# Fitting a nanobody to a RidA family protein

The nanobody covered a mixed surface on its target, a RidA family protein from Burkholderiales. A helix and a neighbouring strand offered nonpolar side chains, bordered by positive charges and exposed backbone groups.

Target sequence: MNLTDNQLPFSKIRSTNGLVFLSGELPIPDAGPIPDGIAPQTNLTLERIDASLRTVGLSLADVVQVTVHLARAEDFAEFNATYRKHFQTPYPTRTTVVAQLLVPGARIEITVTAAARLETEAMSDAR

Starting nanobody: QLQLVESGGGLVQAGGSLRLSCTASGSADLMGWFRQGPGKEREFVASIIWSDGRKYYVDSVKGRFTISRDNAKNTLYLQMNSLKSEDTAVYYCAAIESGYPSSPHHWGKGTRVTVSS

In silico complex, binder last:
Amino acid sequence: MNLTDNQLPFSKIRSTNGLVFLSGELPIPDAGPIPDGIAPQTNLTLERIDASLRTVGLSLADVVQVTVHLARAEDFAEFNATYRKHFQTPYPTRTTVVAQLLVPGARIEITVTAAARLETEAMSDAR
Amino acid sequence: QLQLVESGGGLVQAGGSLRLSCTASGSADLMGWFRQGPGKEREFVASIIWSDGRKYYVDSVKGRFTISRDNAKNTLYLQMNSLKSEDTAVYYCAAIESGYPSSPHHWGKGTRVTVSS
Repeated sequence: MNLTDNQLPFSKIRSTNGLVFLSGELPIPDAGPIPDGIAPQTNLTLERIDASLRTVGLSLADVVQVTVHLARAEDFAEFNATYRKHFQTPYPTRTTVVAQLLVPGARIEITVTAAARLETEAMSDAR
Repeated sequence: QLQLVESGGGLVQAGGSLRLSCTASGSADLMGWFRQGPGKEREFVASIIWSDGRKYYVDSVKGRFTISRDNAKNTLYLQMNSLKSEDTAVYYCAAIESGYPSSPHHWGKGTRVTVSS
């Protein structure tokens, strides 16, 4: 990415109306290269998403919508088997497509929206 | 490289108050507090999404802790009132940078809070 020396024009986290939106997450570790293979890249990407959600008191269990961009169609089966291990029913909605990714070595990018539980029910019995 | 420096920890009596501070060396998209009590896993306490000011709290501190910020100083505060013994922990400042493909998560070294009965 030729723009890595300057802050790019996007937010990692935005929220509104009980929804939390994360920017697309990539399998970029804190140190070292992007891992080889779709399974470790999927694990790292979802672990990073989970870590981001935990900074607002949420986790992958609170994800309601997922968009997956894969670099290669042949990665789908292994991606999906790995992805399944990170979620429980009810599963989030999901779109999975092939796209040319912009970060060299990345075979996956995942974007999620999560929902926070709102404390609004206690006021419904008021006059 | 974003650096986070916490301060304000100490020994306080139950029912008392403390104010923690965390100064960031640069901008962050989110800043917040986690804590790790004796023999426990690190847990989320409170955070602010910097761009919109939305605040989040773990249920056990709602009404007692107030998170706030000073944008000019890149400083995050945690006002802890009505402290209980279960609030005893090392408190860590955390931040998420944005605008980079890596979007790294950063942690301070922690500041110790001990609540005595």

Numbering is sequential along each chain, and residues belong to the nanobody unless marked as the target's. Each design was built on and compared with the reference, the best sequence up to that point. All structures and binding effects came from computation rather than experiment.

## The binding loops and their framework

Replacing Gly99 with Leu and Ser103 with Ala, both in the third binding loop (CDR3), gave a large predicted loss. Gly99 had shared a backbone hydrogen bond with target Leu8, and Ser103 had rested against target Lys12. The design could not be placed reliably, leaving the cause unclear.

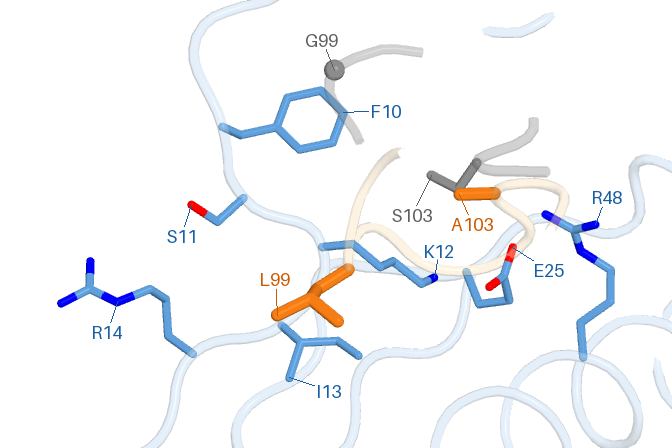
Gly99 to Leu and Ser103 to Ala, laid onto the earlier pose near target Lys12 and Arg48, with old side chains gray, new ones orange and target residues blue. The close-ups each come from a single predicted structure, whose polar contacts are dashed; the text follows the consensus of the predictions, so the two can differ.

Asp29 to Val in CDR1, with Tyr56 to Arg just beyond CDR2, was predicted to bind much more weakly. No dependable pose emerged. Valine could not reproduce Asp29's hydrogen bonds to the backbone of target Lys12 and Ile13, and arginine may have suited target Val56 less than an aromatic ring did.

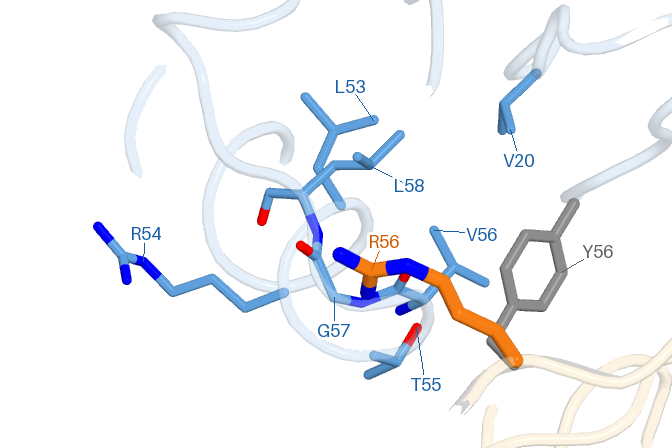
Tyr56 to Arg, overlaid on the earlier pose beside target Val20 and Val56.

Ser27 to Gly in CDR1 and Pro104 to Arg in CDR3 brought a predicted gain, and both entered the reference. Neither new residue touched the target steadily, but the pose shifted. Pro101 met target Ile28, while the Ser102 side chain and Ser103 backbone hydrogen-bonded to target Arg48. The backbone bonds of Gly99 and Ser102 disappeared.

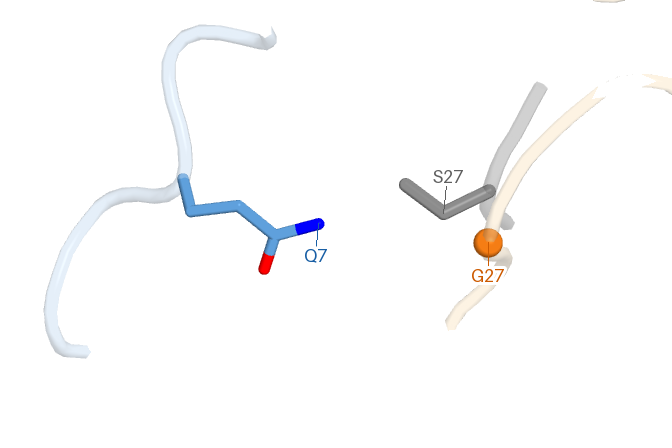
Ser27 to Gly near target Gln7.

Changing Gly27 back to Ser left predicted binding about the same, so glycine stayed. Neither residue made a lasting contact. This pointed to Pro104 to Arg as the source of the preceding gain, perhaps because removing proline's rigid ring let CDR3 settle differently.

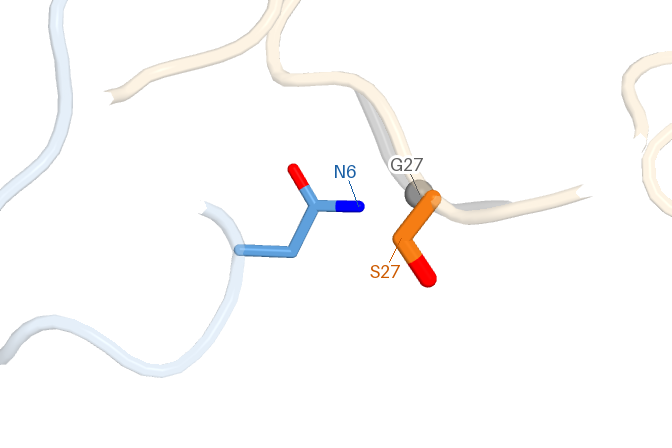
Gly27 to Ser near target Asn6.

The predicted effect of Pro101 to Ser with Ser103 to Lys was strongly negative. Pro101 had lain against target Ile28 and Val103, and Ser103 by target Lys12 and Arg48. The new pose was uncertain, but lost nonpolar contact and repulsion between positive charges were both plausible.

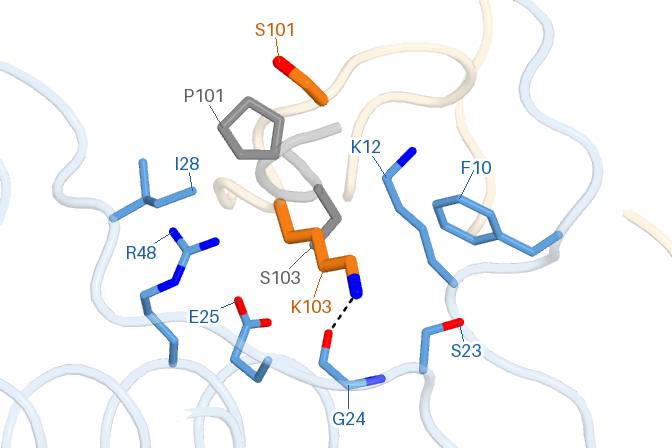
Pro101 to Ser and Ser103 to Lys among target Lys12, Ile28 and Arg48.

Ser47 to Trp, at the base of CDR2, and Ser98 to Arg in CDR3 produced a large predicted loss, with no trustworthy placement. Ser47 had hydrogen-bonded to the backbone of target Thr55, where tryptophan may not have fitted. Ser98 had touched target Lys12, an unpromising neighbour for another positive charge.

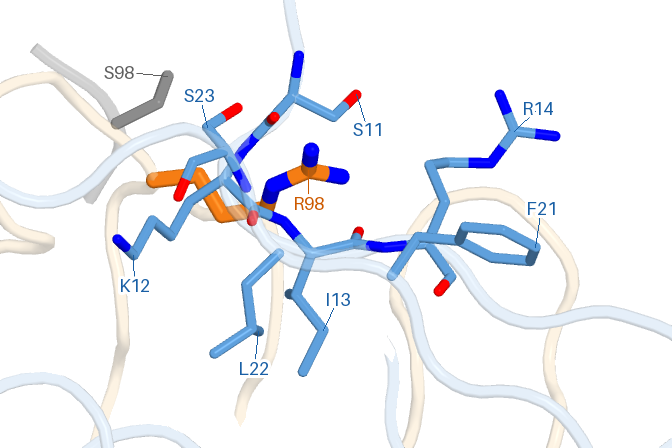
Ser98 to Arg, laid onto the earlier pose near target Ser11 and Lys12.

## CDR2 along the target strand

With Arg54 to Ser in CDR2, the nanobody was predicted to bind more tightly and became the reference. Arginine had only grazed target Ser15, whereas the short serine hydrogen-bonded to it. Ser98 also gained a bond to the backbone of target Lys12. Together these apparently outweighed Asp29's lost contact with target Ser11.

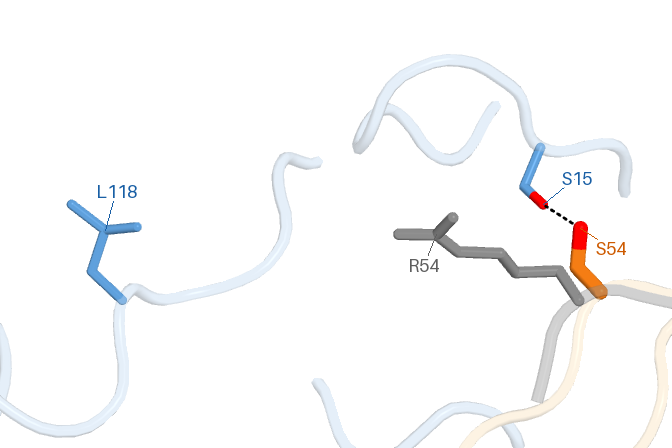
Arg54 to Ser beside target Ser15.

Ile49 to Arg, also in CDR2, caused a large predicted loss. Isoleucine had nestled among target Ile13, Arg14 and Val56. A long, positive side chain probably suited neither that nonpolar patch nor the nearby arginine, though no reliable pose was available to show this.

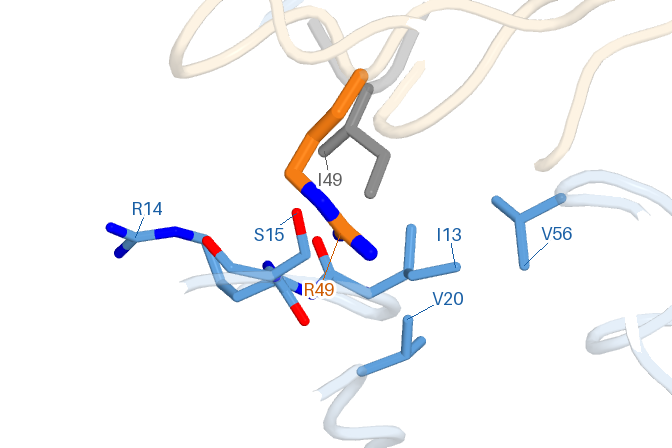
Ile49 to Arg, overlaid on the earlier pose among target Ile13, Arg14 and Val56.

For Tyr56 to Ile, the predicted effect was negative. Isoleucine still met target Val56 but lost tyrosine's contact with target Val20 and its hydrogen bond to target Ser15. Asp52 and Ser98 also lost bonds to the target backbone. Both tyrosine's reach and its hydroxyl seemed useful.

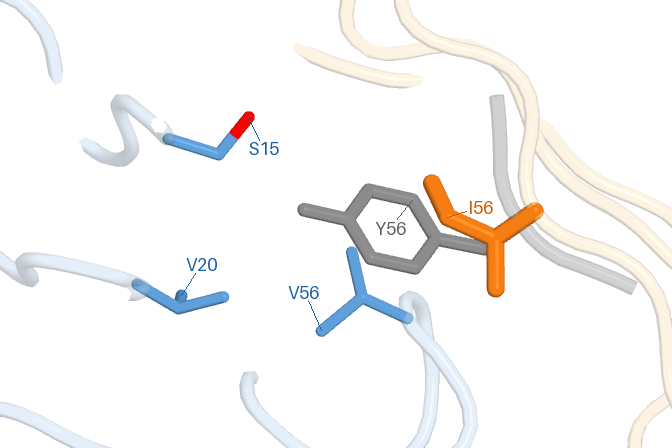
Tyr56 to Ile facing target Ser15, Val20 and Val56.

## The charged edges of the interface

Asp52 to Glu in CDR2, with Ser102 to Asp in CDR3, made no appreciable predicted difference, and neither was kept. Glu52 preserved the salt bridge to target Arg14 and added contacts with target Ser15. Asp102 formed a salt bridge with target Arg48 but approached the negative target Glu25. That repulsion, plus hydrogen bonds lost by Ser98 and Ser103, may have cancelled the benefits.

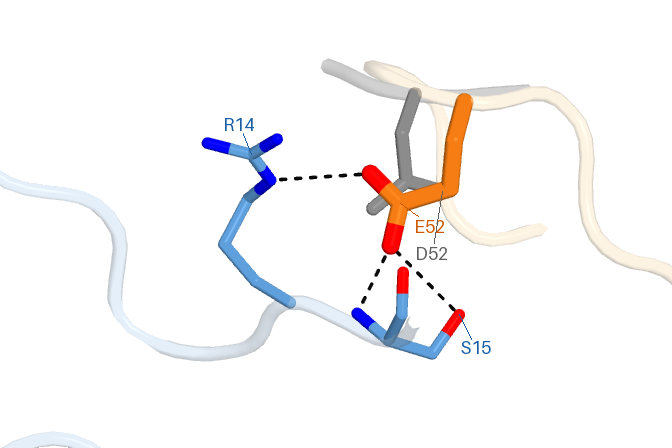
Asp52 to Glu beside target Arg14 and Ser15.

Ser51 to Gly in CDR2 and Ser98 to Gly yielded a predicted gain and were carried forward. Ser51 had only skimmed the target, while Ser98 gave up its bond to the backbone of target Lys12. Asp52 gained packing against target Ser15, and Pro101 left target Val103. These contacts did not explain the gain, although glycine may have eased backbone strain.

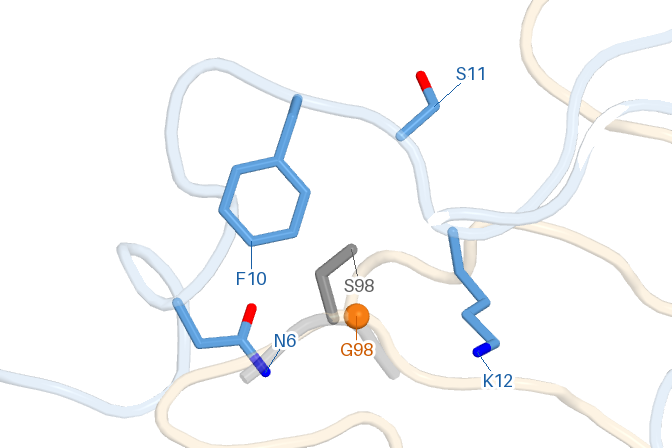
Ser98 to Gly near target Asn6 and Lys12.

The design carrying Ile96 to Tyr and Gly99 to Thr, both in CDR3, was predicted to bind far more weakly. Tyr96 lost isoleucine's contact with target Thr55 but reached target Ile13 and hydrogen-bonded to target Ser52, while Thr99 met target Asn6. The added contacts may have come at the price of crowding or loop strain.

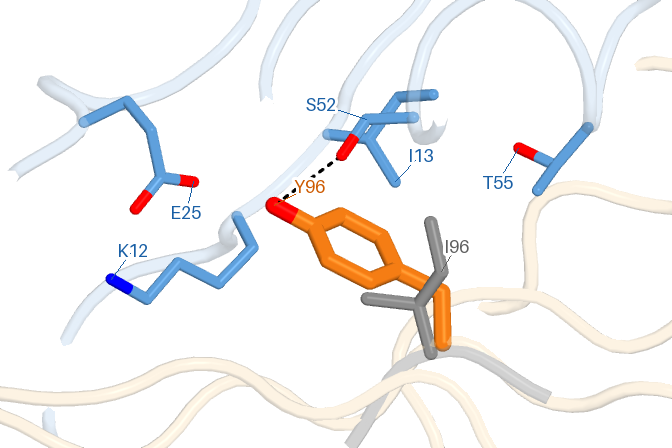
Ile96 to Tyr among target Lys12, Ile13, Ser52 and Thr55.

Asp29 to Phe with Ser103 to Leu led to a large predicted loss and no well-defined pose. Both original residues had touched target Lys12, with Asp29 also bonding to its backbone. Larger, nonpolar side chains probably matched this polar spot poorly.

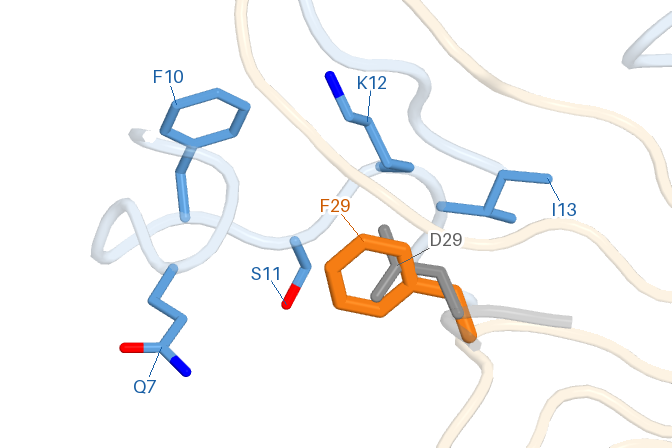
Asp29 to Phe near target Ser11, Lys12 and Ile13.

## The nonpolar patch and its surroundings

Pairing Ile49 to Tyr with Tyr56 to Phe had a strongly negative predicted effect. In a shifted pose, Tyr49 hydrogen-bonded to target Ser11 but left target Ile13 and Val56, and Phe56 lacked the hydroxyl that had bonded to target Ser15. Leu30 also parted from target Ile13, suggesting wider disruption of the nonpolar packing.

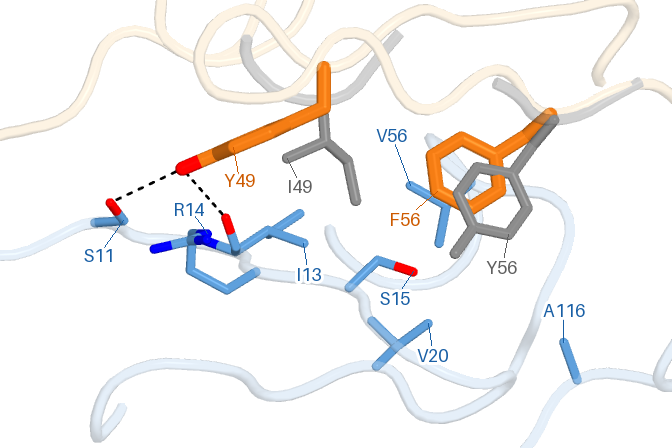
Ile49 to Tyr and Tyr56 to Phe around target Ile13, Ser15 and Val56.

Ser103 to Arg alone resulted in a large predicted loss. The nanobody moved, and Arg103 merely brushed target Arg54, abandoning serine's contacts with target Lys12 and Arg48. Ile96 left target Thr55, and Ser102 lost its bond to target Arg48. Both bulk and charge could have contributed.

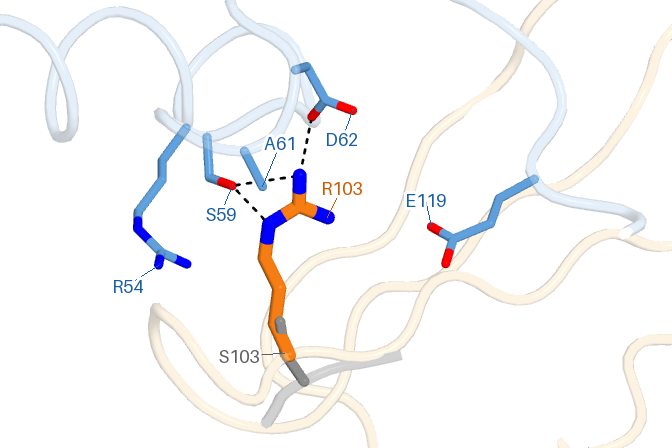
Ser103 to Arg near target Arg54, with the old binder laid onto the new pose.

After Ser54 to Leu and, in CDR3, Glu97 to Gln, the nanobody was predicted to bind more weakly. Leu54 pressed against target Ser15, which serine by then hardly reached, and Gln97 retained glutamate's hydrogen bond to target Asn6. The contacts offered no clear explanation.

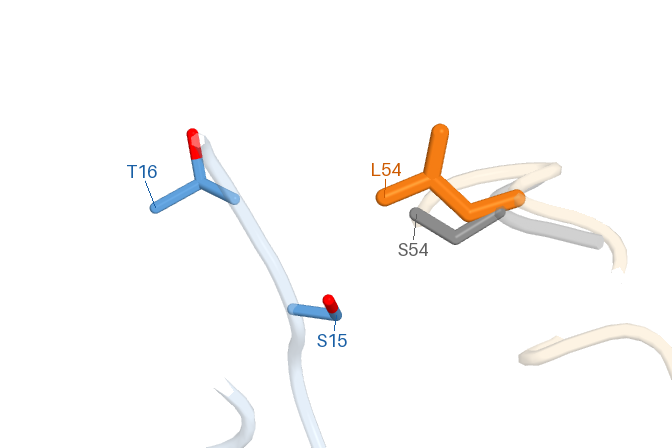
Ser54 to Leu beside target Ser15 and Thr16.

Ile49 to Met with Asp52 to Thr gave a large predicted loss. Methionine stayed on the target strand but missed target Val56. Threonine forfeited the salt bridge to target Arg14 and the bond to the backbone of target Ser15. Either replacement could have been responsible.

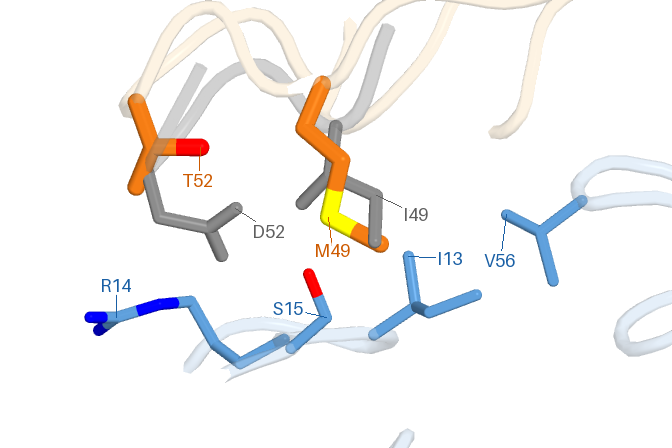
Ile49 to Met and Asp52 to Thr near target Arg14, Ser15 and Val56.

The predicted effect of Glu97 to Tyr with Ser103 to Glu was strongly negative. Tyr97 lost contact with target Asn6. Glu103 formed salt bridges with target Lys12 and Arg48 but lay close to target Glu25. The bridges apparently could not offset the lost contact, the repulsion or the extra bulk.

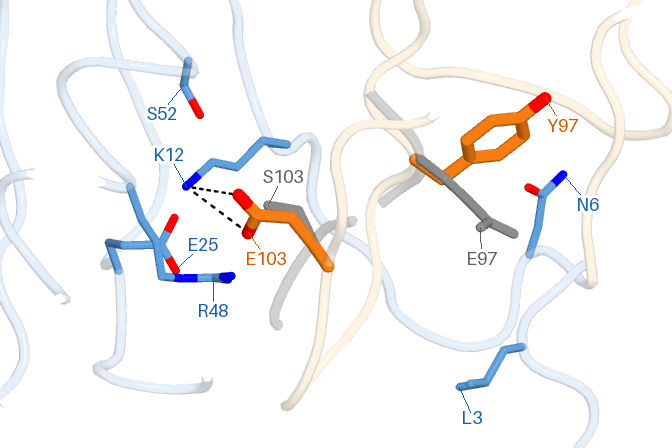
Glu97 to Tyr and Ser103 to Glu with target Asn6, Lys12, Glu25 and Arg48.

## The interface as a whole

The best design combined Ser27 to Gly, Ser51 to Gly, Arg54 to Ser, Ser98 to Gly and Pro104 to Arg. It was predicted to bind far more tightly than the starting nanobody, with a confidently modelled interface.

Final nanobody: QLQLVESGGGLVQAGGSLRLSCTASGGADLMGWFRQGPGKEREFVASIIWGDGSKYYVDSVKGRFTISRDNAKNTLYLQMNSLKSEDTAVYYCAAIEGGYPSSRHHWGKGTRVTVSS

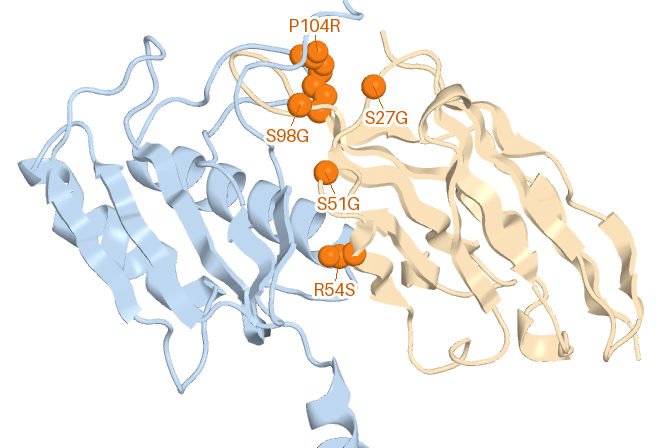
The final complex, with the target pale blue, the nanobody pale orange and side chains that differ from the start as orange spheres.

The predictions favored nonpolar cover for target Ile13, Thr55 and Val56, supplied by Ile49, Tyr56 and Ile96 alongside the unvaried Leu30, Phe34 and Phe44. Around it they favored polar partners: Asp29 and Ser47 for the target backbone, an acidic residue at 52 for target Arg14, the Tyr56 hydroxyl for target Ser15, Glu97 for target Asn6, and Ser102 between target Glu25 and Arg48.

They also favored small residues at 54 and 103, the glycine pair at 51 and 98, and arginine over proline at 104. They weighed against positive charge at 49 or 103 and, on the less certain evidence of paired replacements, against bulky side chains at 29, 47, 96, 98 and 99.